Side-chain swaps in a nanobody against a globin

A phenylalanine on one helix of our target, a globin, lay amid aromatic and aliphatic side chains, with an arginine-rich loop nearby. That was the site for our binder, a nanobody. Every structure here was computed, and every effect came from a prediction rather than a measurement.

The target: MAMLYDEVGGSEFFVRLVDCFYEGVVQDIVLWPLYPDHDDLAGARERLTLFLIQYWGGPTTYSDERGHPRLRQRHFPFAIGELERDRWMLHMQAAVDECATDPNIHAQLTEYMTNAAQHMINR

The starting nanobody: QVQLVESGGGLVQPGGSLRLSCAASGISLDFVDVGWYRQAPGKQRELVARSDLFGSIDYADSVKGRFTISRDNDKSTVYLQMNSLKPEDTAVYYCNIAPINLLLMDDEDSWGQGTQVTVSS

Predicted starting complex, target first:
């Protein structure tokens, strides 16, 4: 049984998807201020890319690298509400529209991202 | 507010068992990593067991084969089953929840107040 990861051609698809997403985020006056390091998005891009790869059936790199506890520190001081969720989804939907030309893949990604966006609200 | 309440600690003889519970409120466990940490007097807090949202589990070497982390997302509860307890397991045990915030992929952990486990004959 093929996983979506295999159907989209593997890691390269998710790298492109996340790159498209962040192209929108860096210009968004609601979302961009929430990012702590404007000079280096490489970490954020990598973490989201690895997460999506693993979620959709690719290598378990995300879990392998997070197995060591990070003594996280602080912390995101902002509330994430419906405005931030909607802006996140705006850019993610645009990325899915750009990258996922197969209607079945597009539908699966859109459904997942819509549900995932709801879970990012912290109020 | 996220709130974590541990229970199930206590005094137990070597070789005994305890089951720790951590009740979470104010957060869905569907998009979080969960874990148990412990701190003995005069020592730094150390990882005991961690379960990520994908189901990958990591244990400290000193507890492998004796402790089992689990969770029930529908009940918003995280568990630590501790078997074959030894005096060196004596510590305050803390529940930890690490949200996976897809916006940032990095958010603040939540910690419980801790529950004391004492293994003594």

With each chain numbered sequentially, not by an antibody scheme, that phenylalanine was Phe51. The binder met it with Leu53 and Phe54 from CDR2, and Leu102 and Met105 from CDR3. Each mutant was made from the best design so far, which we'll call the template.

Against the starting template, Pro99Leu/Asp109Leu won on predicted binding. In CDR3, the proline had lacked a steady partner, whereas Leu99 rested against the target's His119. Position 109 only grazed target Arg72, before and after. The added nonpolar contact may have helped, but the swaps came together, and both were carried forward.

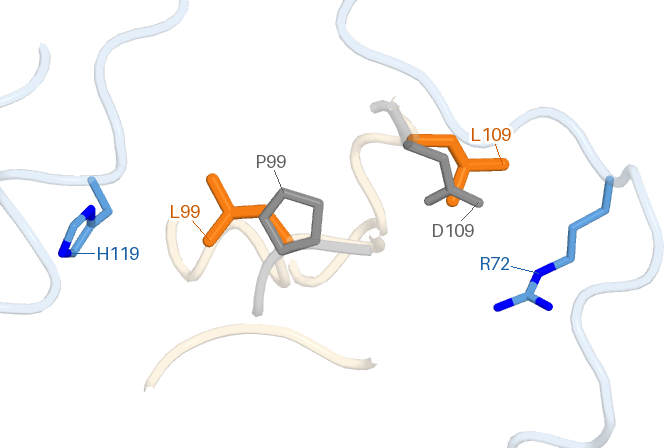
Pro99Leu/Asp109Leu near target Arg72 and His119, the old binder laid onto the new pose, with old side chains gray, new ones orange and target residues blue. The close-ups each come from a single predicted structure, whose polar contacts are dashed; the text counts only contacts that most of the models share.

Phe31Tyr in the binder was predicted to be on par with the template. Either ring at this CDR1 position lay against the target's Asn115 and His119, so the hydroxyl seemed to add nothing. Phe31 stayed.

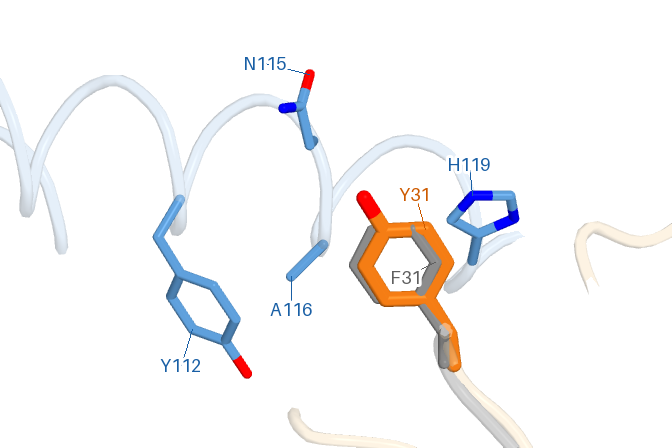
Phe31Tyr with target Tyr112, Asn115, Ala116 and His119.

After Asp30Arg/Asp106Ile, the modelled binder held on more tightly than the template did. In CDR1, previously unengaged position 30 now formed a salt bridge with the target's Glu111. In CDR3, position 106 traded a salt bridge, by then with target Arg74, for nonpolar contact with target Phe76. Either could have supplied the gain, and both joined the template.

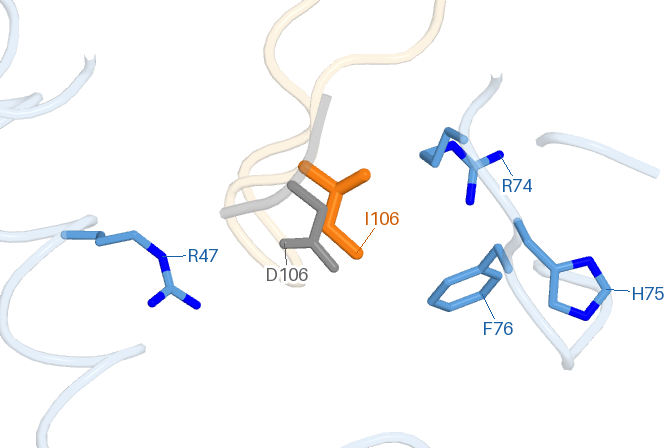
Asp106Ile with target Arg47, Arg74, His75 and Phe76.

Against that template, Phe54Ser/Asn101Asp lost heavily on predicted binding. The binder's Phe54 had nestled among target Phe51, Gln54, Tyr55 and Tyr62, while its Asn101, in CDR3, had hydrogen-bonded to the backbone of target Met120. The mutant could not be placed reliably, so we can only suspect the missing ring, the new charge, or both.

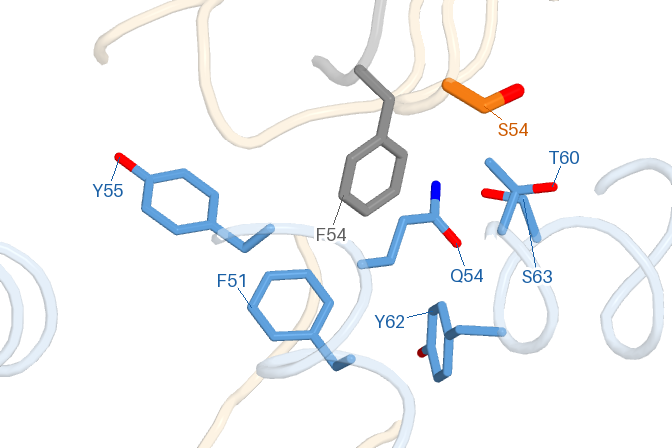
Phe54Ser with target Phe51, Gln54, Tyr55 and Tyr62.

Leu53Lys made a better predicted binder than the template and was kept. The lysine stayed against the target's Phe51 but let go of its Tyr55. Elsewhere, binder Leu103 and Leu104 picked up target Phe76 and Pro36 respectively, while other CDR3 contacts disappeared. These mixed changes did not clearly explain the gain.

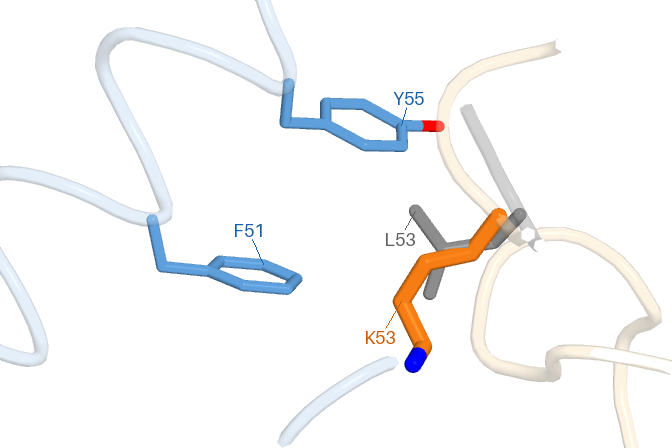
Leu53Lys beside target Phe51 and Tyr55.

After Leu103His, the binder was expected to hold on far more loosely than the template. This CDR3 leucine had touched the target's Leu34, Tyr35, Phe76, Trp88 and Met120. Histidine found a hydrogen bond to the Leu34 backbone, but gave up Trp88, Met120 and a backbone hydrogen bond to Tyr35. A polar ring apparently suited this greasy pocket poorly.

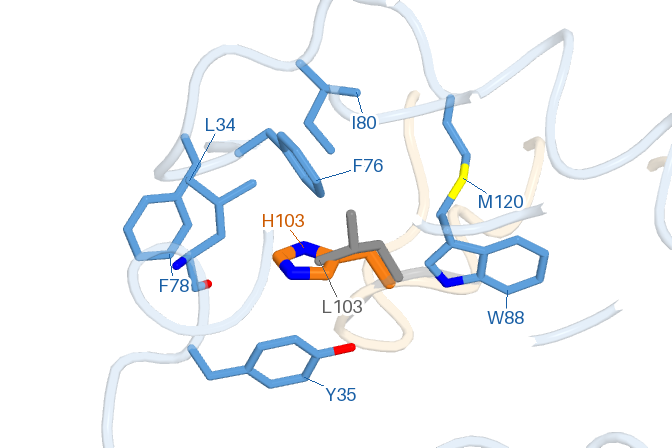
Leu103His among target Leu34, Tyr35, Phe76, Trp88 and Met120.

Phe31Arg lost to the template by a wide margin on computed binding. The phenylalanine by now spanned the target's Tyr112, Asn115, Ala116 and His119, and arginine retained only Tyr112. The salt bridge from neighbouring binder Arg30 went too. A flexible, charged chain probably could not cover this helix as a flat ring did.

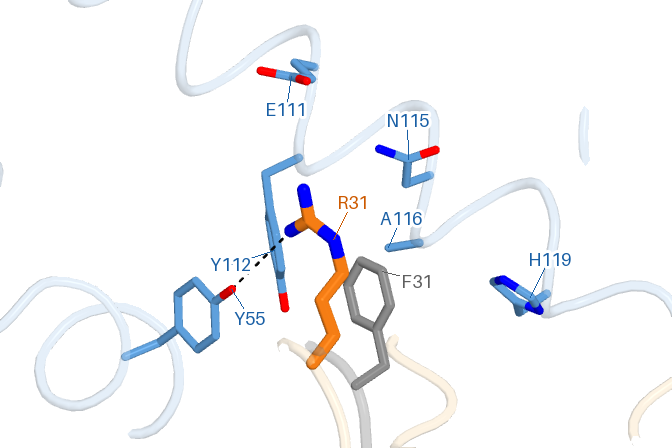
Phe31Arg with target Glu111, Tyr112, Asn115, Ala116 and His119.

Arg50Tyr/Phe54Leu in CDR2 gave a much poorer predicted binder than the template. Position 50 exchanged a hydrogen bond with the target's His68 for contact with its Pro69. Leu54 still reached target Gln54 and Tyr55, but not Phe51 or Tyr62. That suggested the aromatic cluster preferred a ring, although neither swap was tested alone.

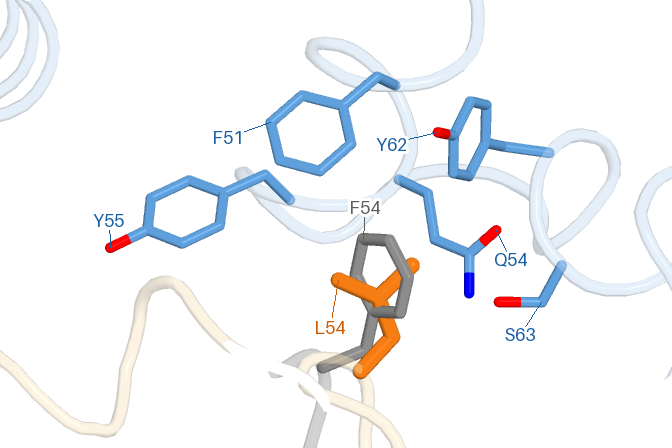
Phe54Leu with target Phe51, Gln54, Tyr55 and Tyr62.

After Asp33Asn/Asn101Asp, the predicted grip was far looser than the template's. Binder Asp33, in CDR1, had only brushed target Pro69, and binder Asn101 had leaned on target Met120. No dependable pose emerged. Both mutants carrying Asn101Asp had now fared this way, which cast suspicion on a charge there without isolating it.

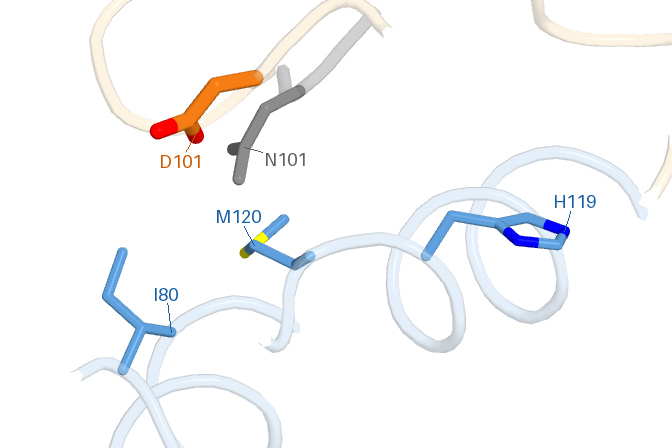
Asn101Asp near target Ile80, His119 and Met120.

Against the template, Asn101Phe/Leu102Asn lost badly on modelled binding. Binder Asn101 had adjoined target Met120, and binder Leu102 had sat among target Phe51, Trp88 and Ala116. Crowding at 101 or an amide in oily surroundings at 102 could have been responsible, but the pose was too uncertain to tell.

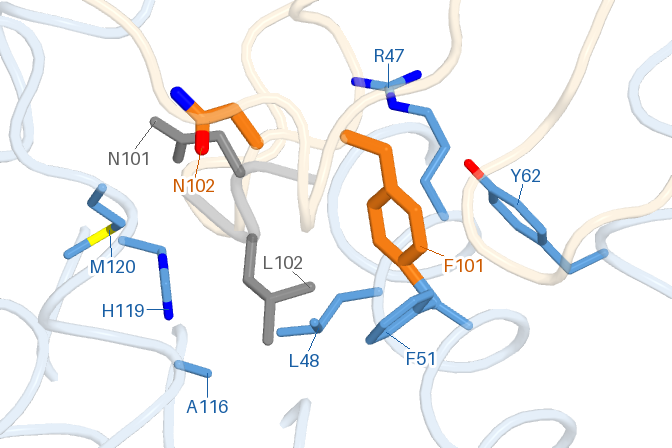
Asn101Phe/Leu102Asn with target Leu48, Phe51, Ala116 and Met120.

Lys53Asp/Ile106Tyr in the binder was computed to be far poorer than the template. The short aspartate scarcely reached the target's Phe51, where lysine's long chain had rested. Tyr106 kept target Phe76 but lost the isoleucine's contact with target Arg74. Lost reach, reversed charge and added bulk were all possible causes.

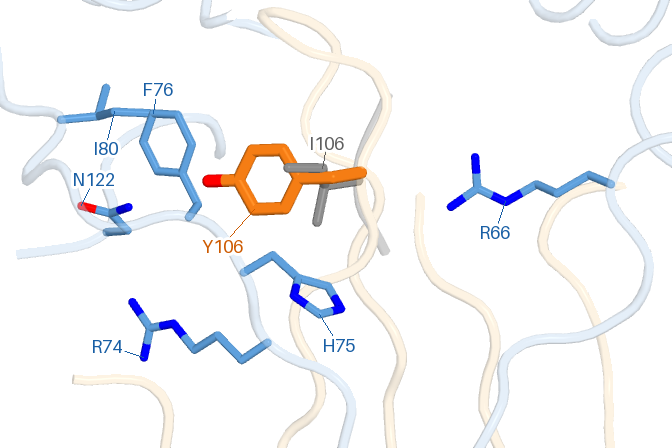
Ile106Tyr with target Arg74, His75 and Phe76.

After Phe31Tyr, now on a newer template, the binder was predicted to hold on more loosely. Tyrosine kept the target's Tyr112 and Asn115 but lost Ala116 and His119, and binder Ser28 lost its backbone hydrogen bond to that histidine. This swap had tied earlier, so perhaps the ring had since settled more snugly, leaving less room for a hydroxyl.

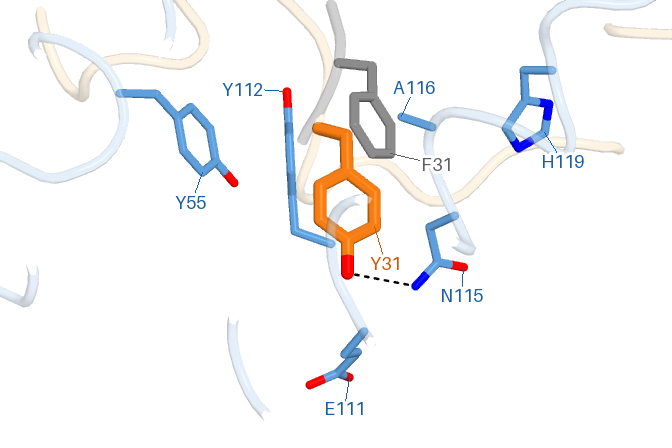
Phe31Tyr with target Tyr55, Tyr112, Asn115, Ala116 and His119.

Against the template, Ile106Val roughly tied on predicted binding. The smaller valine slipped off the target's Phe76 and only skimmed its Arg74, suggesting that those isoleucine contacts contributed little. The template kept Ile106.

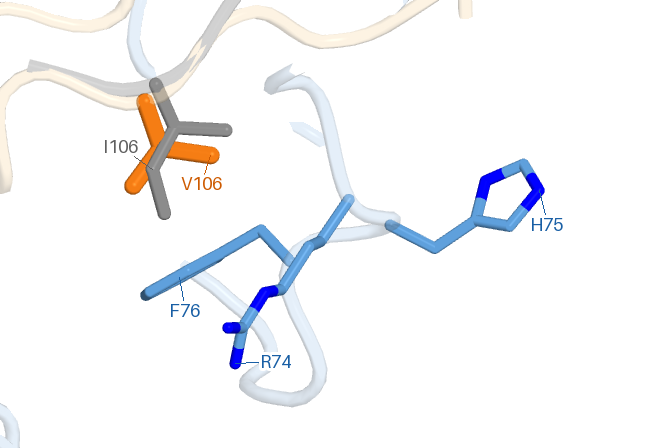
Ile106Val beside target Arg74, His75 and Phe76.

Ser28Asp in CDR1 yielded a better predicted binder and became the template. Both residues lay against the target's His119 and hydrogen-bonded to it through the backbone. A carboxylate near histidine may be electrostatically favorable, but no new contact accounted for the gain.

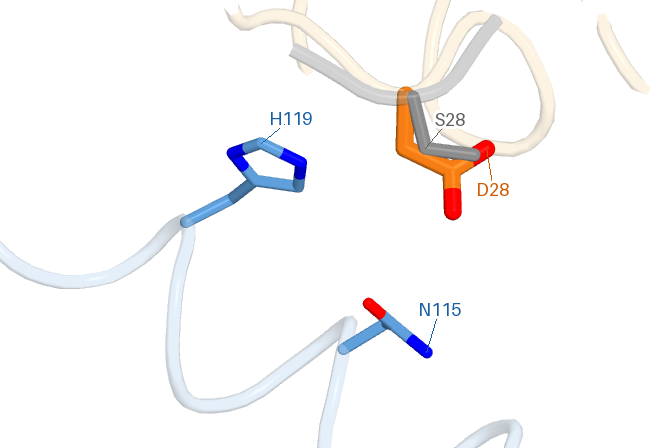
Ser28Asp beside target Asn115 and His119.

After Phe31Tyr/Arg50His, the computed hold was much looser than the new template's. Tyr31 gained the target's Tyr55 but again lost Ala116 and His119, and binder Asp28 also parted from His119. Binder Arg50 had touched target His68, whereas His50 found no steady partner. Both swaps may have contributed.

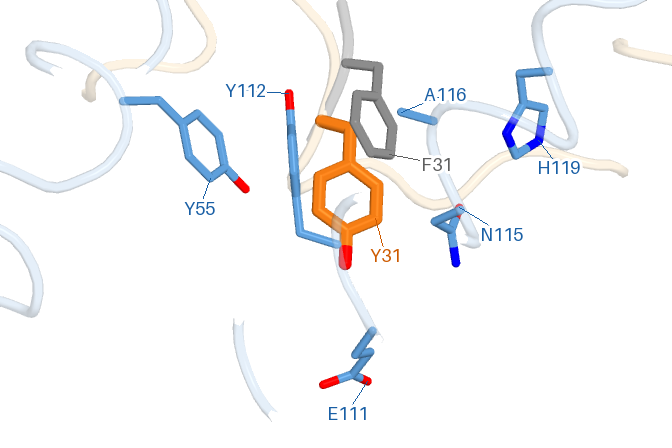
Phe31Tyr among target Tyr55, Tyr112, Asn115, Ala116 and His119.

Against the template, Met105Tyr lost heavily on predicted binding. This CDR3 methionine had threaded among the target's Arg47, Leu48, Phe51 and Tyr62. Tyrosine kept all but Tyr62, along with a backbone hydrogen bond to target Arg66. So modest a change hardly explained the drop, though a rigid ring may have fitted less comfortably.

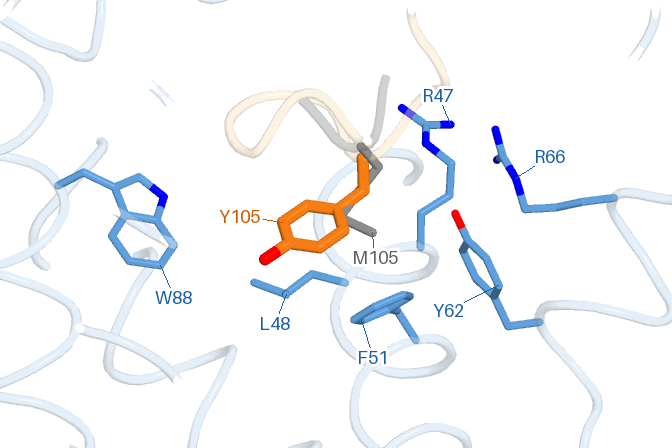
Met105Tyr with target Arg47, Leu48, Phe51, Tyr62 and Arg66.

The best design overall carried Ser28Asp/Asp30Arg/Leu53Lys/Pro99Leu/Asp106Ile/Asp109Leu. It was predicted to bind far better than the start, with a confidently modelled interface.

Its sequence: QVQLVESGGGLVQPGGSLRLSCAASGIDLRFVDVGWYRQAPGKQRELVARSDKFGSIDYADSVKGRFTISRDNDKSTVYLQMNSLKPEDTAVYYCNIALINLLLMIDELSWGQGTQVTVSS

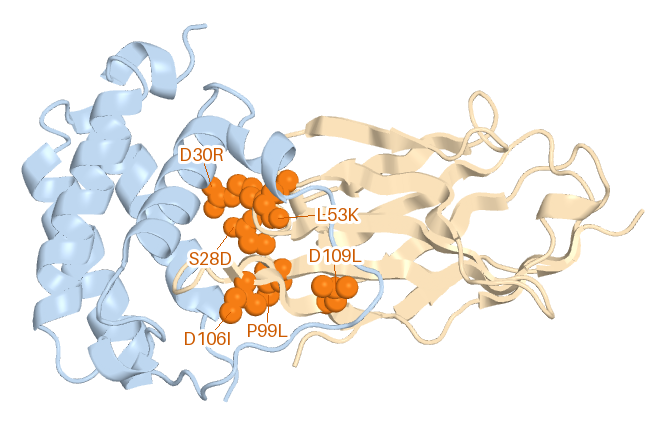
The whole final complex, target pale blue and binder pale orange, with side chains that differ from the start as orange spheres.

So what did this target want? The predictions favored a nonpolar CDR3 core, with binder Leu102 and Leu103 against target Trp88 and flexible Met105 against target Phe51, flanked by the binder's Phe54 in the aromatic cluster and Phe31 on the helix bearing target His119. Around that core, they favored aspartate at binder position 28 and lysine at 53. Arginine at 30, facing target Glu111, and aliphatic side chains at 99, 106 and 109 belonged to favored pairs, and valine served about as well at 106.

The predictions argued against histidine at binder position 103, tyrosine at 105, and arginine or tyrosine at 31. Less directly, from paired swaps, they discouraged shrinking Phe54, placing an acid at 53 or 101, making 102 polar, or replacing Arg50.